Client: The target is a DUF192 domain-containing protein from Chloroflexota, and the binder is a 67-residue minibinder.

Target sequence: MPSLQIQNLTQPLAQPLNAKYCDTFLCQFRGLMFRRDLATDEGLLLVQKRENRTESAIHMLFMLIDLTVVWIDASYHIVDVKLAQRWHLAYAPQSPAKYVLELPVDRFSEFKIGDQLQFNETNLD

Starting design: DPQLDLERMILENLIPKIEGLLEEYDAAGGEDSKLESEDGVSKEQLEEMYKITKALLAEVEDKIAAQ

The two are predicted to dock like this:
């Protein structure tokens, strides 16, 4: 899966953030299932076909860890941020989103509603 | 209950997609486990996930009906 570097243009991130690009059903269904941990700089970016509230909802099926979940609109602004608990089946954003970013729980404080993000392709070889 | 409605919607959308994946495994796996997955989901794992997903949907539907 290709990766993107995520930057927060509104407030600097405490550490780098690299998210795997995830735009297929199988990738989004599997997500981070069965993962026992995430690296601090690791994330998963769910990319939807369109900006929509219910289509950007997530499931927590078969999750072993909790997540920070960030919902982002088509203009790269954060519209919602939640701590997702592994025993709570589903979460939806308060406003329509096109991207959903799944992160370690300790990154929660680095993202606030209204922040503008930037997604950069990584050309690392 | 909006949370139960959301849970039902998600589970209802997942079930036919899981069924489609199982059919792909069946078409390919008649010769025993030629299935490869870059993401590491075996047919046996997918069958178990399907059973659990159906059970969760039934539980959510029971909770909705009890309203």
């Amino acid at each position: 899966m290709p990766s993107l570097q995520i930057q927060n243009l509104t407030q600097p991130l405490a550490q780098p953030l690299n998210a795997k690009y995830c735009d297929t059903f199988l990738c989004q269904f599997r997500g981070l299932m069965f993962r026992r941990d995430l690296a601090t700089d690791e994330g998963l970016l769910l990319v939807q076909k369109r900006e929509n509230r219910t289509e950007s909802a997530i499931h927590m099926l078969f999750m072993l860890i909790d997540l920070t979940v960030v919902w982002i609109d088509a203009s790269y602004h954060i519209v919602d941020v939640k701590l997702a608990q592994r025993w709570h089946l589903a979460y939806a954003p308060q406003s329509p989103a096109k991207y959903v970013l799944e992160l370690p729980v300790d990154r929660f404080s680095e993202f606030k509603i209204g922040d503008q993000l930037q997604f950069n392709e990584t050309n690392l070889d | 209950d909006p949370q139960l409605d959301l849970e039902r919607m998600i589970l209802e959308n997942l079930i036919p997609k899981i069924e489609g994946l199982l059919e792909e495994y069946d078409a390919a796996g008649g010769e025993d486990s030629k299935l490869e997955s870059e993401d590491g989901v075996s047919k046996e794992q997918l069958e178990e996930m399907y059973k659990i997903t159906k059970a969760l949907l039934a539980e959510v539907e029971d909770k909705i009906a009890a309203q």

How does this design sit on the target?

Consultant: All structures and outcomes here are computer predictions, with no lab measurement behind them. The binder's first helix lies across a largely hydrophobic surface. At one end, its Gln3 hydrogen-bonds to the backbone of target Ala90, while its Leu6, Glu7 and Leu11 rest on the target loop from Leu89 to Ala92. Binder Met9 meets target Thr54. Further along, binder Leu14, Lys17, Ile18 and Leu21 cover a target helix bearing Phe25, Leu26 and Phe29.

Binder Asp39, in the second helix, and Val41, in a loop, contact target Arg30. From the third helix, Met49 reaches target Phe29, Met33 and Phe62, and Ile52 also touches Phe62.

Client: Could changing binder Leu11 to Trp and Lys17 to Trp weaken the interaction?

Consultant: Both are in the first helix, Leu11 against target Leu89 and Lys17 against target Phe25. Yes, the pair is predicted to weaken it. The mutant has no reliable bound arrangement. Two large indole rings may crowd the interface, but neither can be blamed individually.

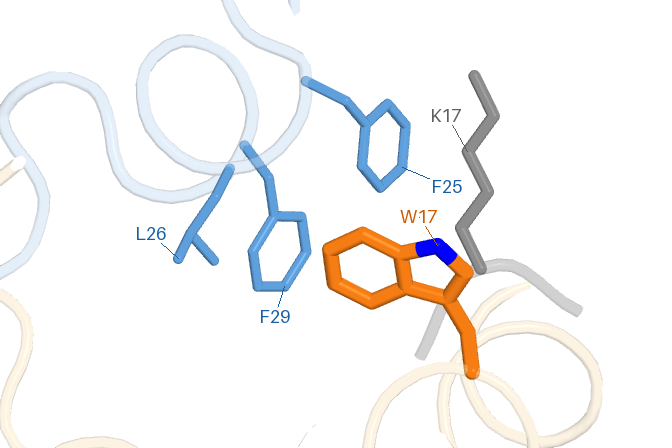
Binder Lys17 to Trp, with the old side chain gray, the new one orange, and target Phe25, Leu26 and Phe29 blue. The close-ups each come from a single predicted structure, whose polar contacts are dashed; the text goes by what most predictions agree on, which may be fewer bonds.

Client: Would Ala28 to Glu be a gain or a loss for binding?

Consultant: Ala28, in the first helix, has no steady contact with the target. The prediction is neither, so the starting design stays. Glutamate finds no partner either, which probably explains why its charge is tolerated. Elsewhere, binder Gln3 picks up a contact with target His88.

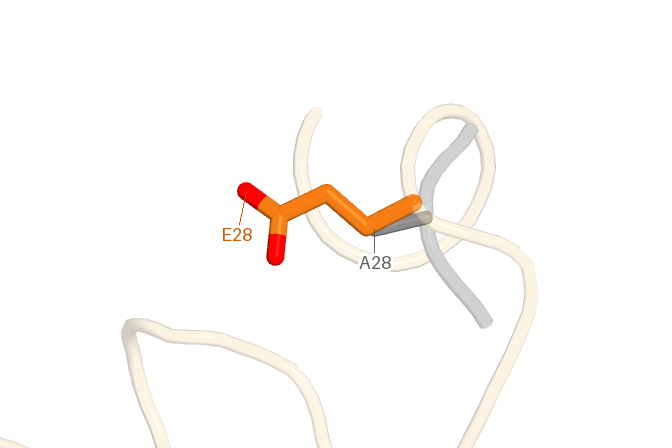
Binder Ala28 to Glu, with no target residue close enough to draw.

Client: Is the mutant with Gln3 to Asn and Ile52 to Leu a stronger binder?

Consultant: Gln3 makes the hydrogen bond to target Ala90, and Ile52 leans on target Phe62. No, it is predicted to be weaker, and its placement is uncertain. Both substitutions look conservative, but the shorter asparagine might not reach the backbone, and leucine branches at a different point. Either could matter.

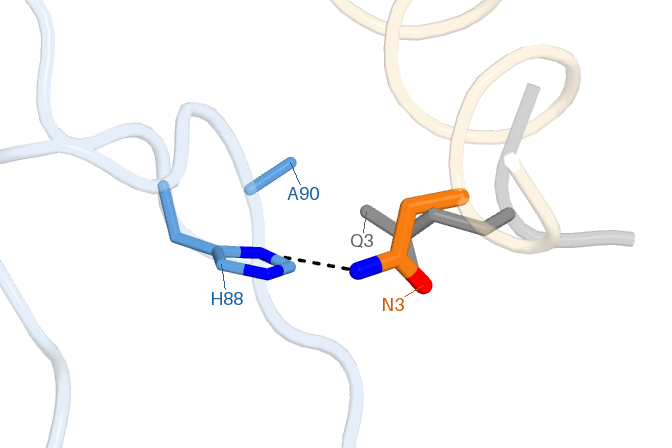
Binder Gln3 to Asn beside target His88 and Ala90.

Client: How does Glu7 to Leu stack up against the best design so far?

Consultant: That is still the starting design, whose first-helix Glu7 lies against target Leu89. The mutant falls behind it in predicted binding. Pairing two leucines sounds reasonable, but no dependable complex emerges, so there are no contacts to explain the loss.

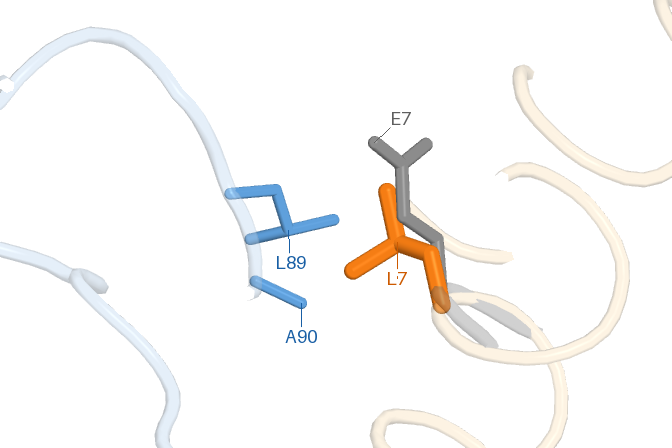
Binder Glu7 to Leu, laid onto the earlier design's pose, near target Leu89 and Ala90.

Client: Do Lys17 to Tyr and Ile52 to Ser cost us anything?

Consultant: Lys17 touches target Phe25, and Ile52 touches target Phe62. Yes, some binding is expected to be lost, and the binder has no clear position on the target. Small, polar serine may leave Phe62 less covered, although the tyrosine could also be responsible.

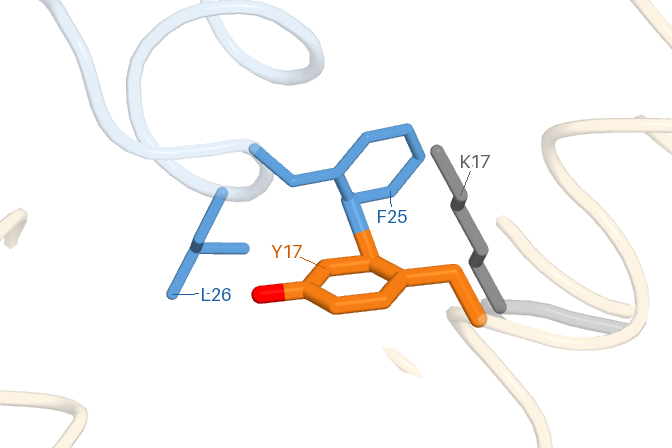
Binder Lys17 to Tyr beside target Phe25 and Leu26.

Client: After Leu6 to Arg and Leu14 to Met, does binding go down?

Consultant: In the first helix, Leu6 sits on target Ala90, Tyr91 and Ala92, and Leu14 on target Phe25 and Phe29. Yes, computed binding goes down, with no trustworthy pose to inspect. A charge against that largely nonpolar loop could be costly, as could the more flexible methionine.

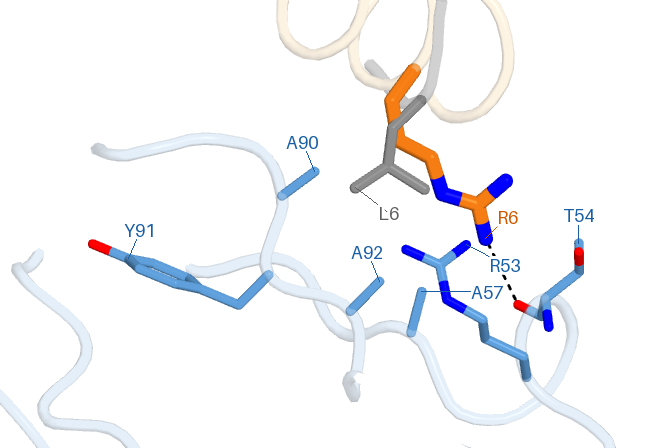
Binder Leu6 to Arg among target Arg53, Thr54, Ala57, Ala90, Tyr91 and Ala92.

Client: Could Glu31 to Asp with Asp32 to Ser weaken the interaction?

Consultant: These occupy a binder loop that makes no lasting target contact. Weakening is unlikely; predicted binding stays similar, and the pair is not kept. The replacements also stay clear of the target, which probably explains the indifference.

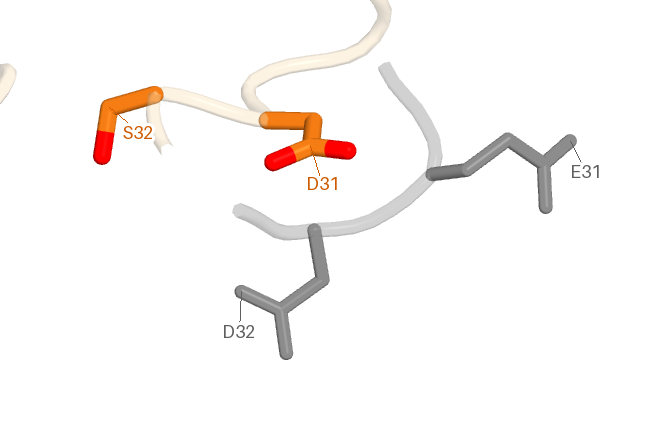
Binder Glu31 to Asp and Asp32 to Ser, with the old binder laid onto the new pose and no target residue near enough to draw.

Client: Would Gln3 to Tyr be a gain or a loss?

Consultant: This replaces the glutamine bonded to the backbone of target Ala90. It is a predicted loss, and the binding arrangement becomes uncertain. Tyrosine can form hydrogen bonds, but its rigid ring probably cannot put a polar group where the glutamine amide sits.

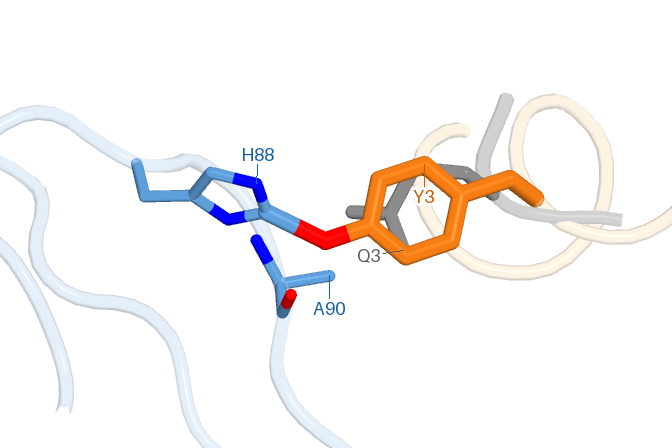
Binder Gln3 to Tyr near target His88 and Ala90.

Client: Is the Leu56 to Trp mutant a stronger binder?

Consultant: Leu56, in the third helix, only grazes target Leu61. No, the mutant is modelled as weaker and cannot be placed reliably. Tryptophan's fused rings may be too large or awkwardly shaped for the space.

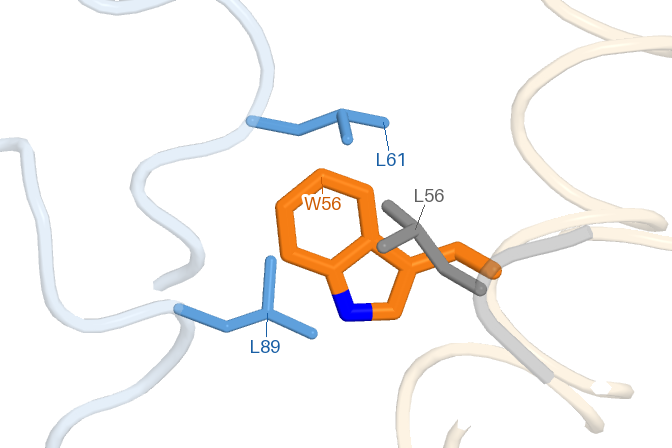
Binder Leu56 to Trp near target Leu61 and Leu89.

Client: How does Asp39 to Phe compare with the best design so far?

Consultant: In the starting design, Asp39 hydrogen-bonds through its backbone to target Arg30. The mutant is far ahead in predicted binding and is carried forward. Phe39 keeps that bond, which needs no particular side chain, and settles against target Leu26, Phe29 and Arg30. The ring likely buries hydrophobic surface that aspartate leaves unused.

First-helix contacts shift too. Binder Ile10 and Leu14 gain target His59, and Lys17 gains target Phe29, while Leu6 loses target Tyr91 and Leu14 loses target Phe25.

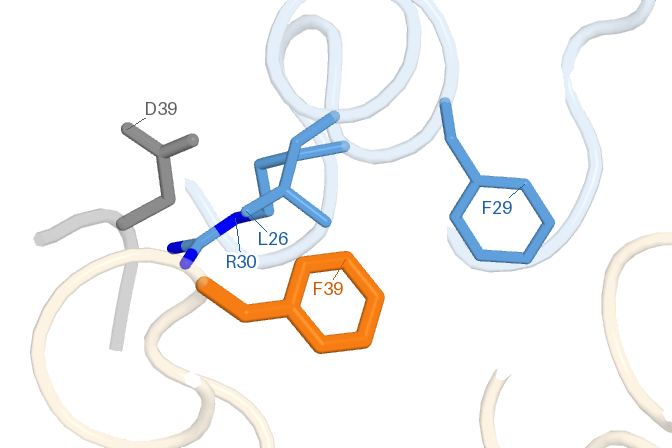
Binder Asp39 to Phe beside target Leu26, Phe29 and Arg30.

Client: Does Leu11 to Phe cost us anything in that design?

Consultant: Leu11 rests on target Leu89. No cost is predicted, but binding only holds level, so leucine stays. The ring reaches target Leu61 as well as Leu89, while binder Leu56 loses Leu61. Other contacts come and go along the first helix, suggesting a trade with little net benefit.

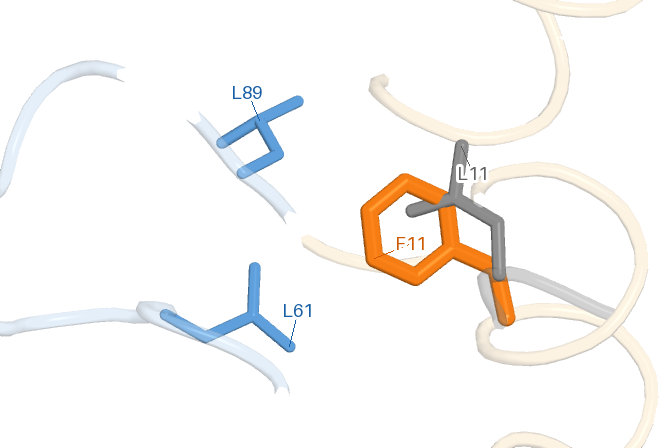
Binder Leu11 to Phe beside target Leu61 and Leu89.

Client: Does binding drop after Met49 to Phe?

Consultant: Met49 nestles among target Phe29, Met33 and Phe62. Yes, predicted binding drops sharply, and no convincing bound pose remains. Flexible methionine can probably bend into a space that a rigid ring cannot fit, even though both are hydrophobic.

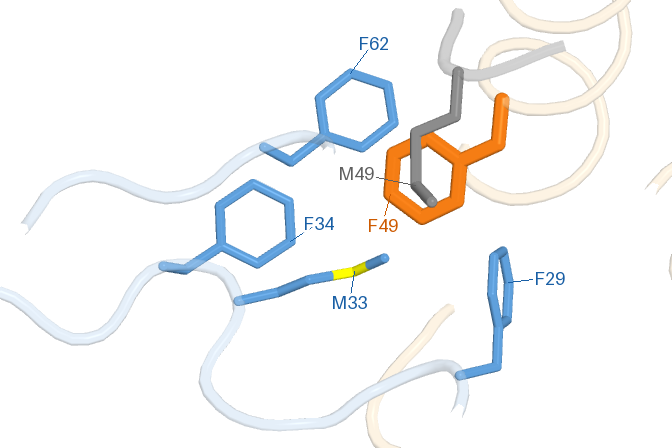
Binder Met49 to Phe among target Phe29, Met33, Phe34 and Phe62.

Client: Could Leu6 to Phe weaken the interaction?

Consultant: Leu6 now contacts target Ala90 and Ala92. Yes, it is expected to weaken it. The ring keeps both and adds target Ala57 and Tyr91, but binder Gln3 loses its hydrogen bond to Ala90. The extra bulk may displace a bond worth more than the added packing.

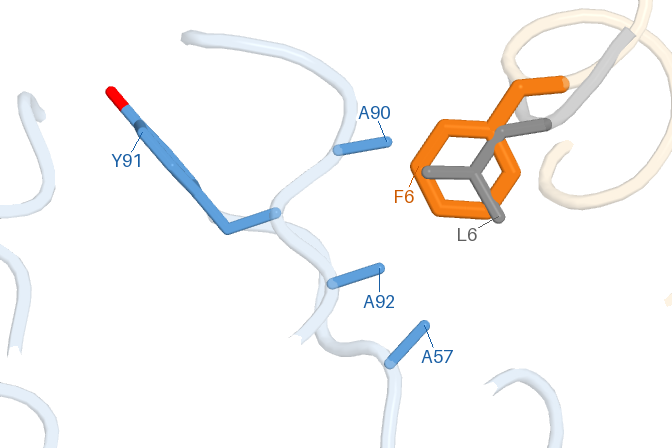
Binder Leu6 to Phe near target Ala57, Ala90, Tyr91 and Ala92.

Client: Would Leu46 to Tyr be a gain or a loss?

Consultant: Leu46, in the third helix, presses against target Phe29. The computed result is a loss. Tyrosine only brushes Phe29, and binder Phe39 loses target Leu26. The larger, more polar side chain seems to disturb the neighbouring packing.

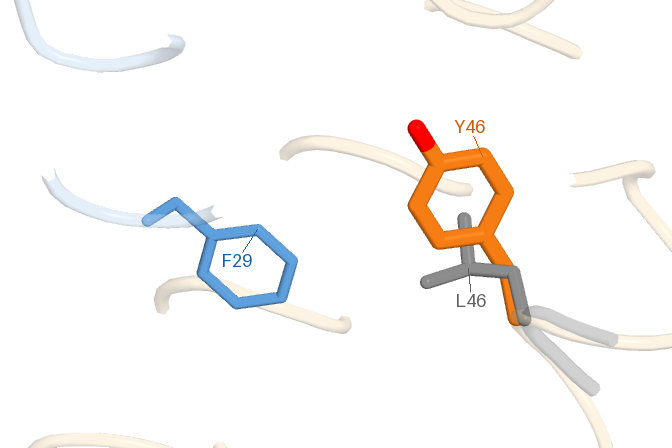
Binder Leu46 to Tyr beside target Phe29.

Client: Is the mutant with Ile10 to Val and Leu56 to Phe a stronger binder?

Consultant: Ile10, in the first helix, touches target His59 and Ala90, while Leu56 touches target Leu61. Yes, it is predicted to be stronger, and both substitutions join Phe39. Val10 keeps the same partners. Phe56 spans target Leu61, Trp87 and Leu89, although binder Leu11 loses Leu89.

A single ring may fit where tryptophan does not, but that mutant has a different background, and the contributions of Phe56 and Val10 cannot be separated.

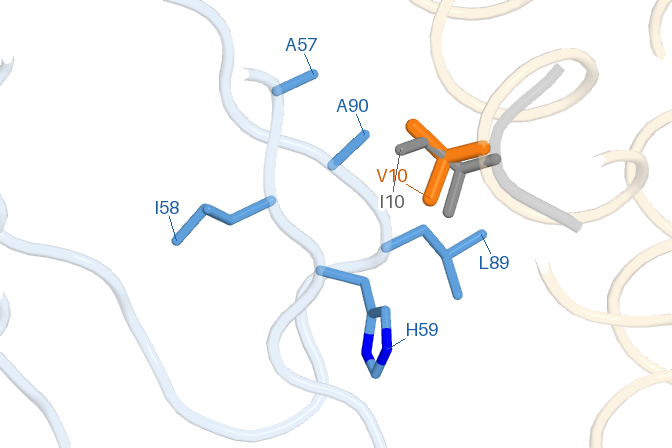
Binder Ile10 to Val near target Ala57, Ile58, His59, Leu89 and Ala90.

Client: How does Gln3 to Met with Phe56 to Thr stack up against the best design so far?

Consultant: Gln3 still bonds to target Ala90, and Phe56 covers target Leu61, Trp87 and Leu89. The mutant is far behind in predicted binding. Met3 merely skims Ala90 and Thr56 hardly reaches Leu89, though binder Thr53 gains target Leu61. Losing the hydrogen bond and losing the ring's packing may both contribute.

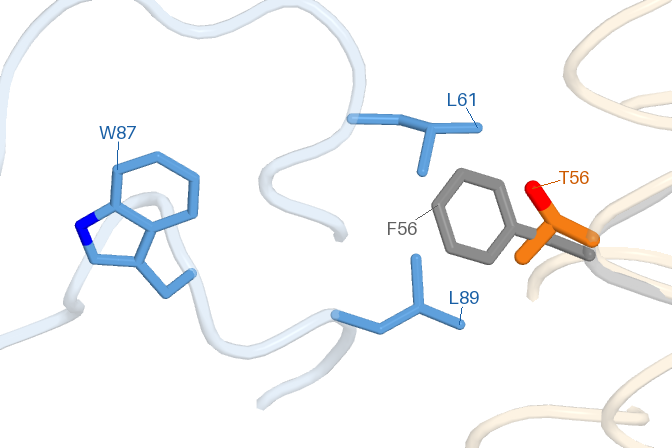
Binder Phe56 to Thr beside target Leu61, Trp87 and Leu89.

Client: Does Phe39 to Tyr cost us anything?

Consultant: Phe39 lies against target Leu26, Phe29 and Arg30. Yes, the predicted cost is large. Tyr39 retains the backbone bond to Arg30, but packs only against Leu26. Binder Val10, Lys17 and Phe56 lose target His59, Phe29 and Trp87 respectively, while binder Leu21 gains Leu26. The added hydroxyl may be hard to bury, shifting the ring and the wider interface.

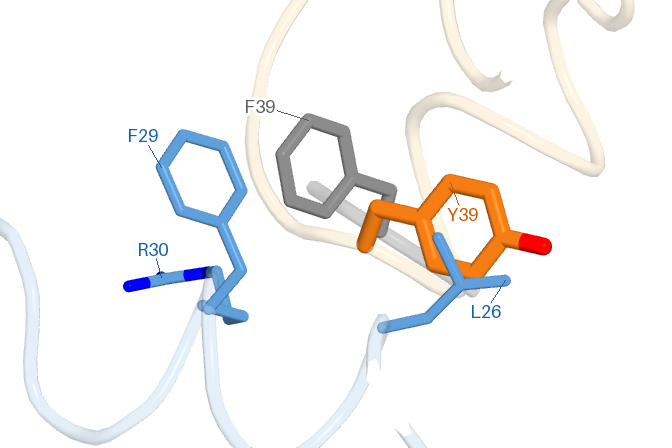
Binder Phe39 to Tyr beside target Leu26, Phe29 and Arg30.

Client: After Val41 to Leu, does binding go down?

Consultant: This loop valine now touches target Phe34. No, modelled binding stays level, and valine is retained. Leucine reaches target Arg30 as well as Phe34, but the extra contact apparently adds little.

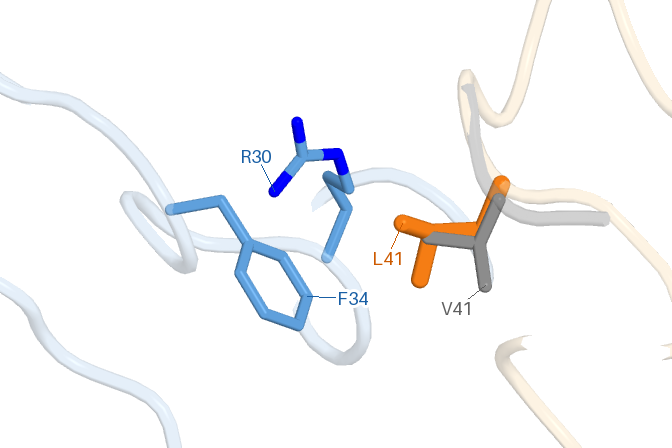
Binder Val41 to Leu near target Arg30 and Phe34.

Client: Could Pro16 to Ala weaken the interaction?

Consultant: Pro16 sits within the first helix, without a steady target contact. That is unlikely; the substitution is predicted to strengthen it and is kept. Alanine has no steady contact either, but binder Leu11 regains target Leu89. Proline lacks the backbone amide hydrogen that a helix uses for bonding, so alanine may help indirectly by making this helix more regular.

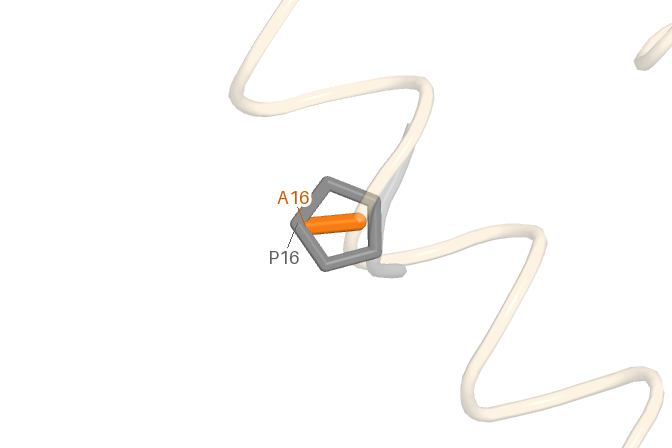
Binder Pro16 to Ala, with no target residue close enough to draw.

Client: Which design comes out best overall?

Consultant: The one combining Ile10 to Val, Pro16 to Ala, Asp39 to Phe and Leu56 to Phe. Its predicted binding is far better than the starting design's, and its interface is modelled with confidence.

Final design: DPQLDLERMVLENLIAKIEGLLEEYDAAGGEDSKLESEFGVSKEQLEEMYKITKAFLAEVEDKIAAQ

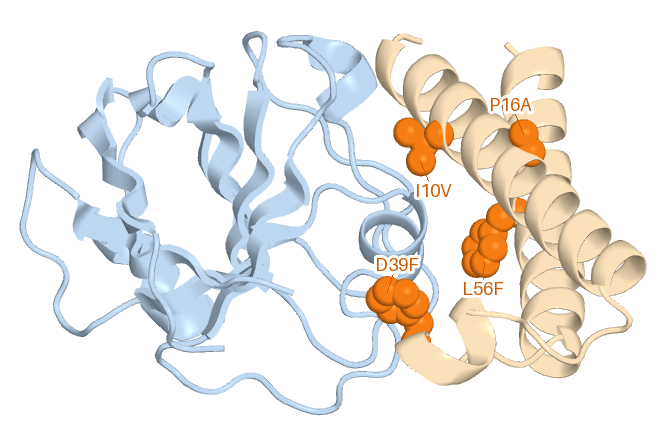
The final complex, with the target pale blue, the binder pale orange, and side chains that differ from the start as orange spheres.

Client: What does this target want from a binder?

Consultant: The predictions favor closely fitted hydrophobic side chains around the target helix carrying Phe25, Leu26 and Phe29. The clearest preference is phenylalanine at binder position 39, which in the final design meets target Leu26, Cys27 and Arg30 and keeps its backbone bond. Binder Leu14, Lys17, Ile18, Leu21, Leu35 and Leu46 surround target Phe29, and flexible Met49 fits among target Phe29, Met33, Phe34 and Phe62.

Along the target's loops, they favor binder Gln3 for its hydrogen bond to target Ala90, with leucine at position 6. Binder Phe56, covering target Leu61, Trp87 and Leu89, is favored in combination with Val10. Within the first helix, alanine is preferred to proline at position 16.

They argue against tyrosine at binder positions 3, 39 and 46, phenylalanine at 6 and 49, tryptophan at 56 and leucine at 7. Extra contacts alone are not enough: added bulk appears to help where it covers unused nonpolar surface while preserving the hydrogen bonds to target Ala90 and Arg30.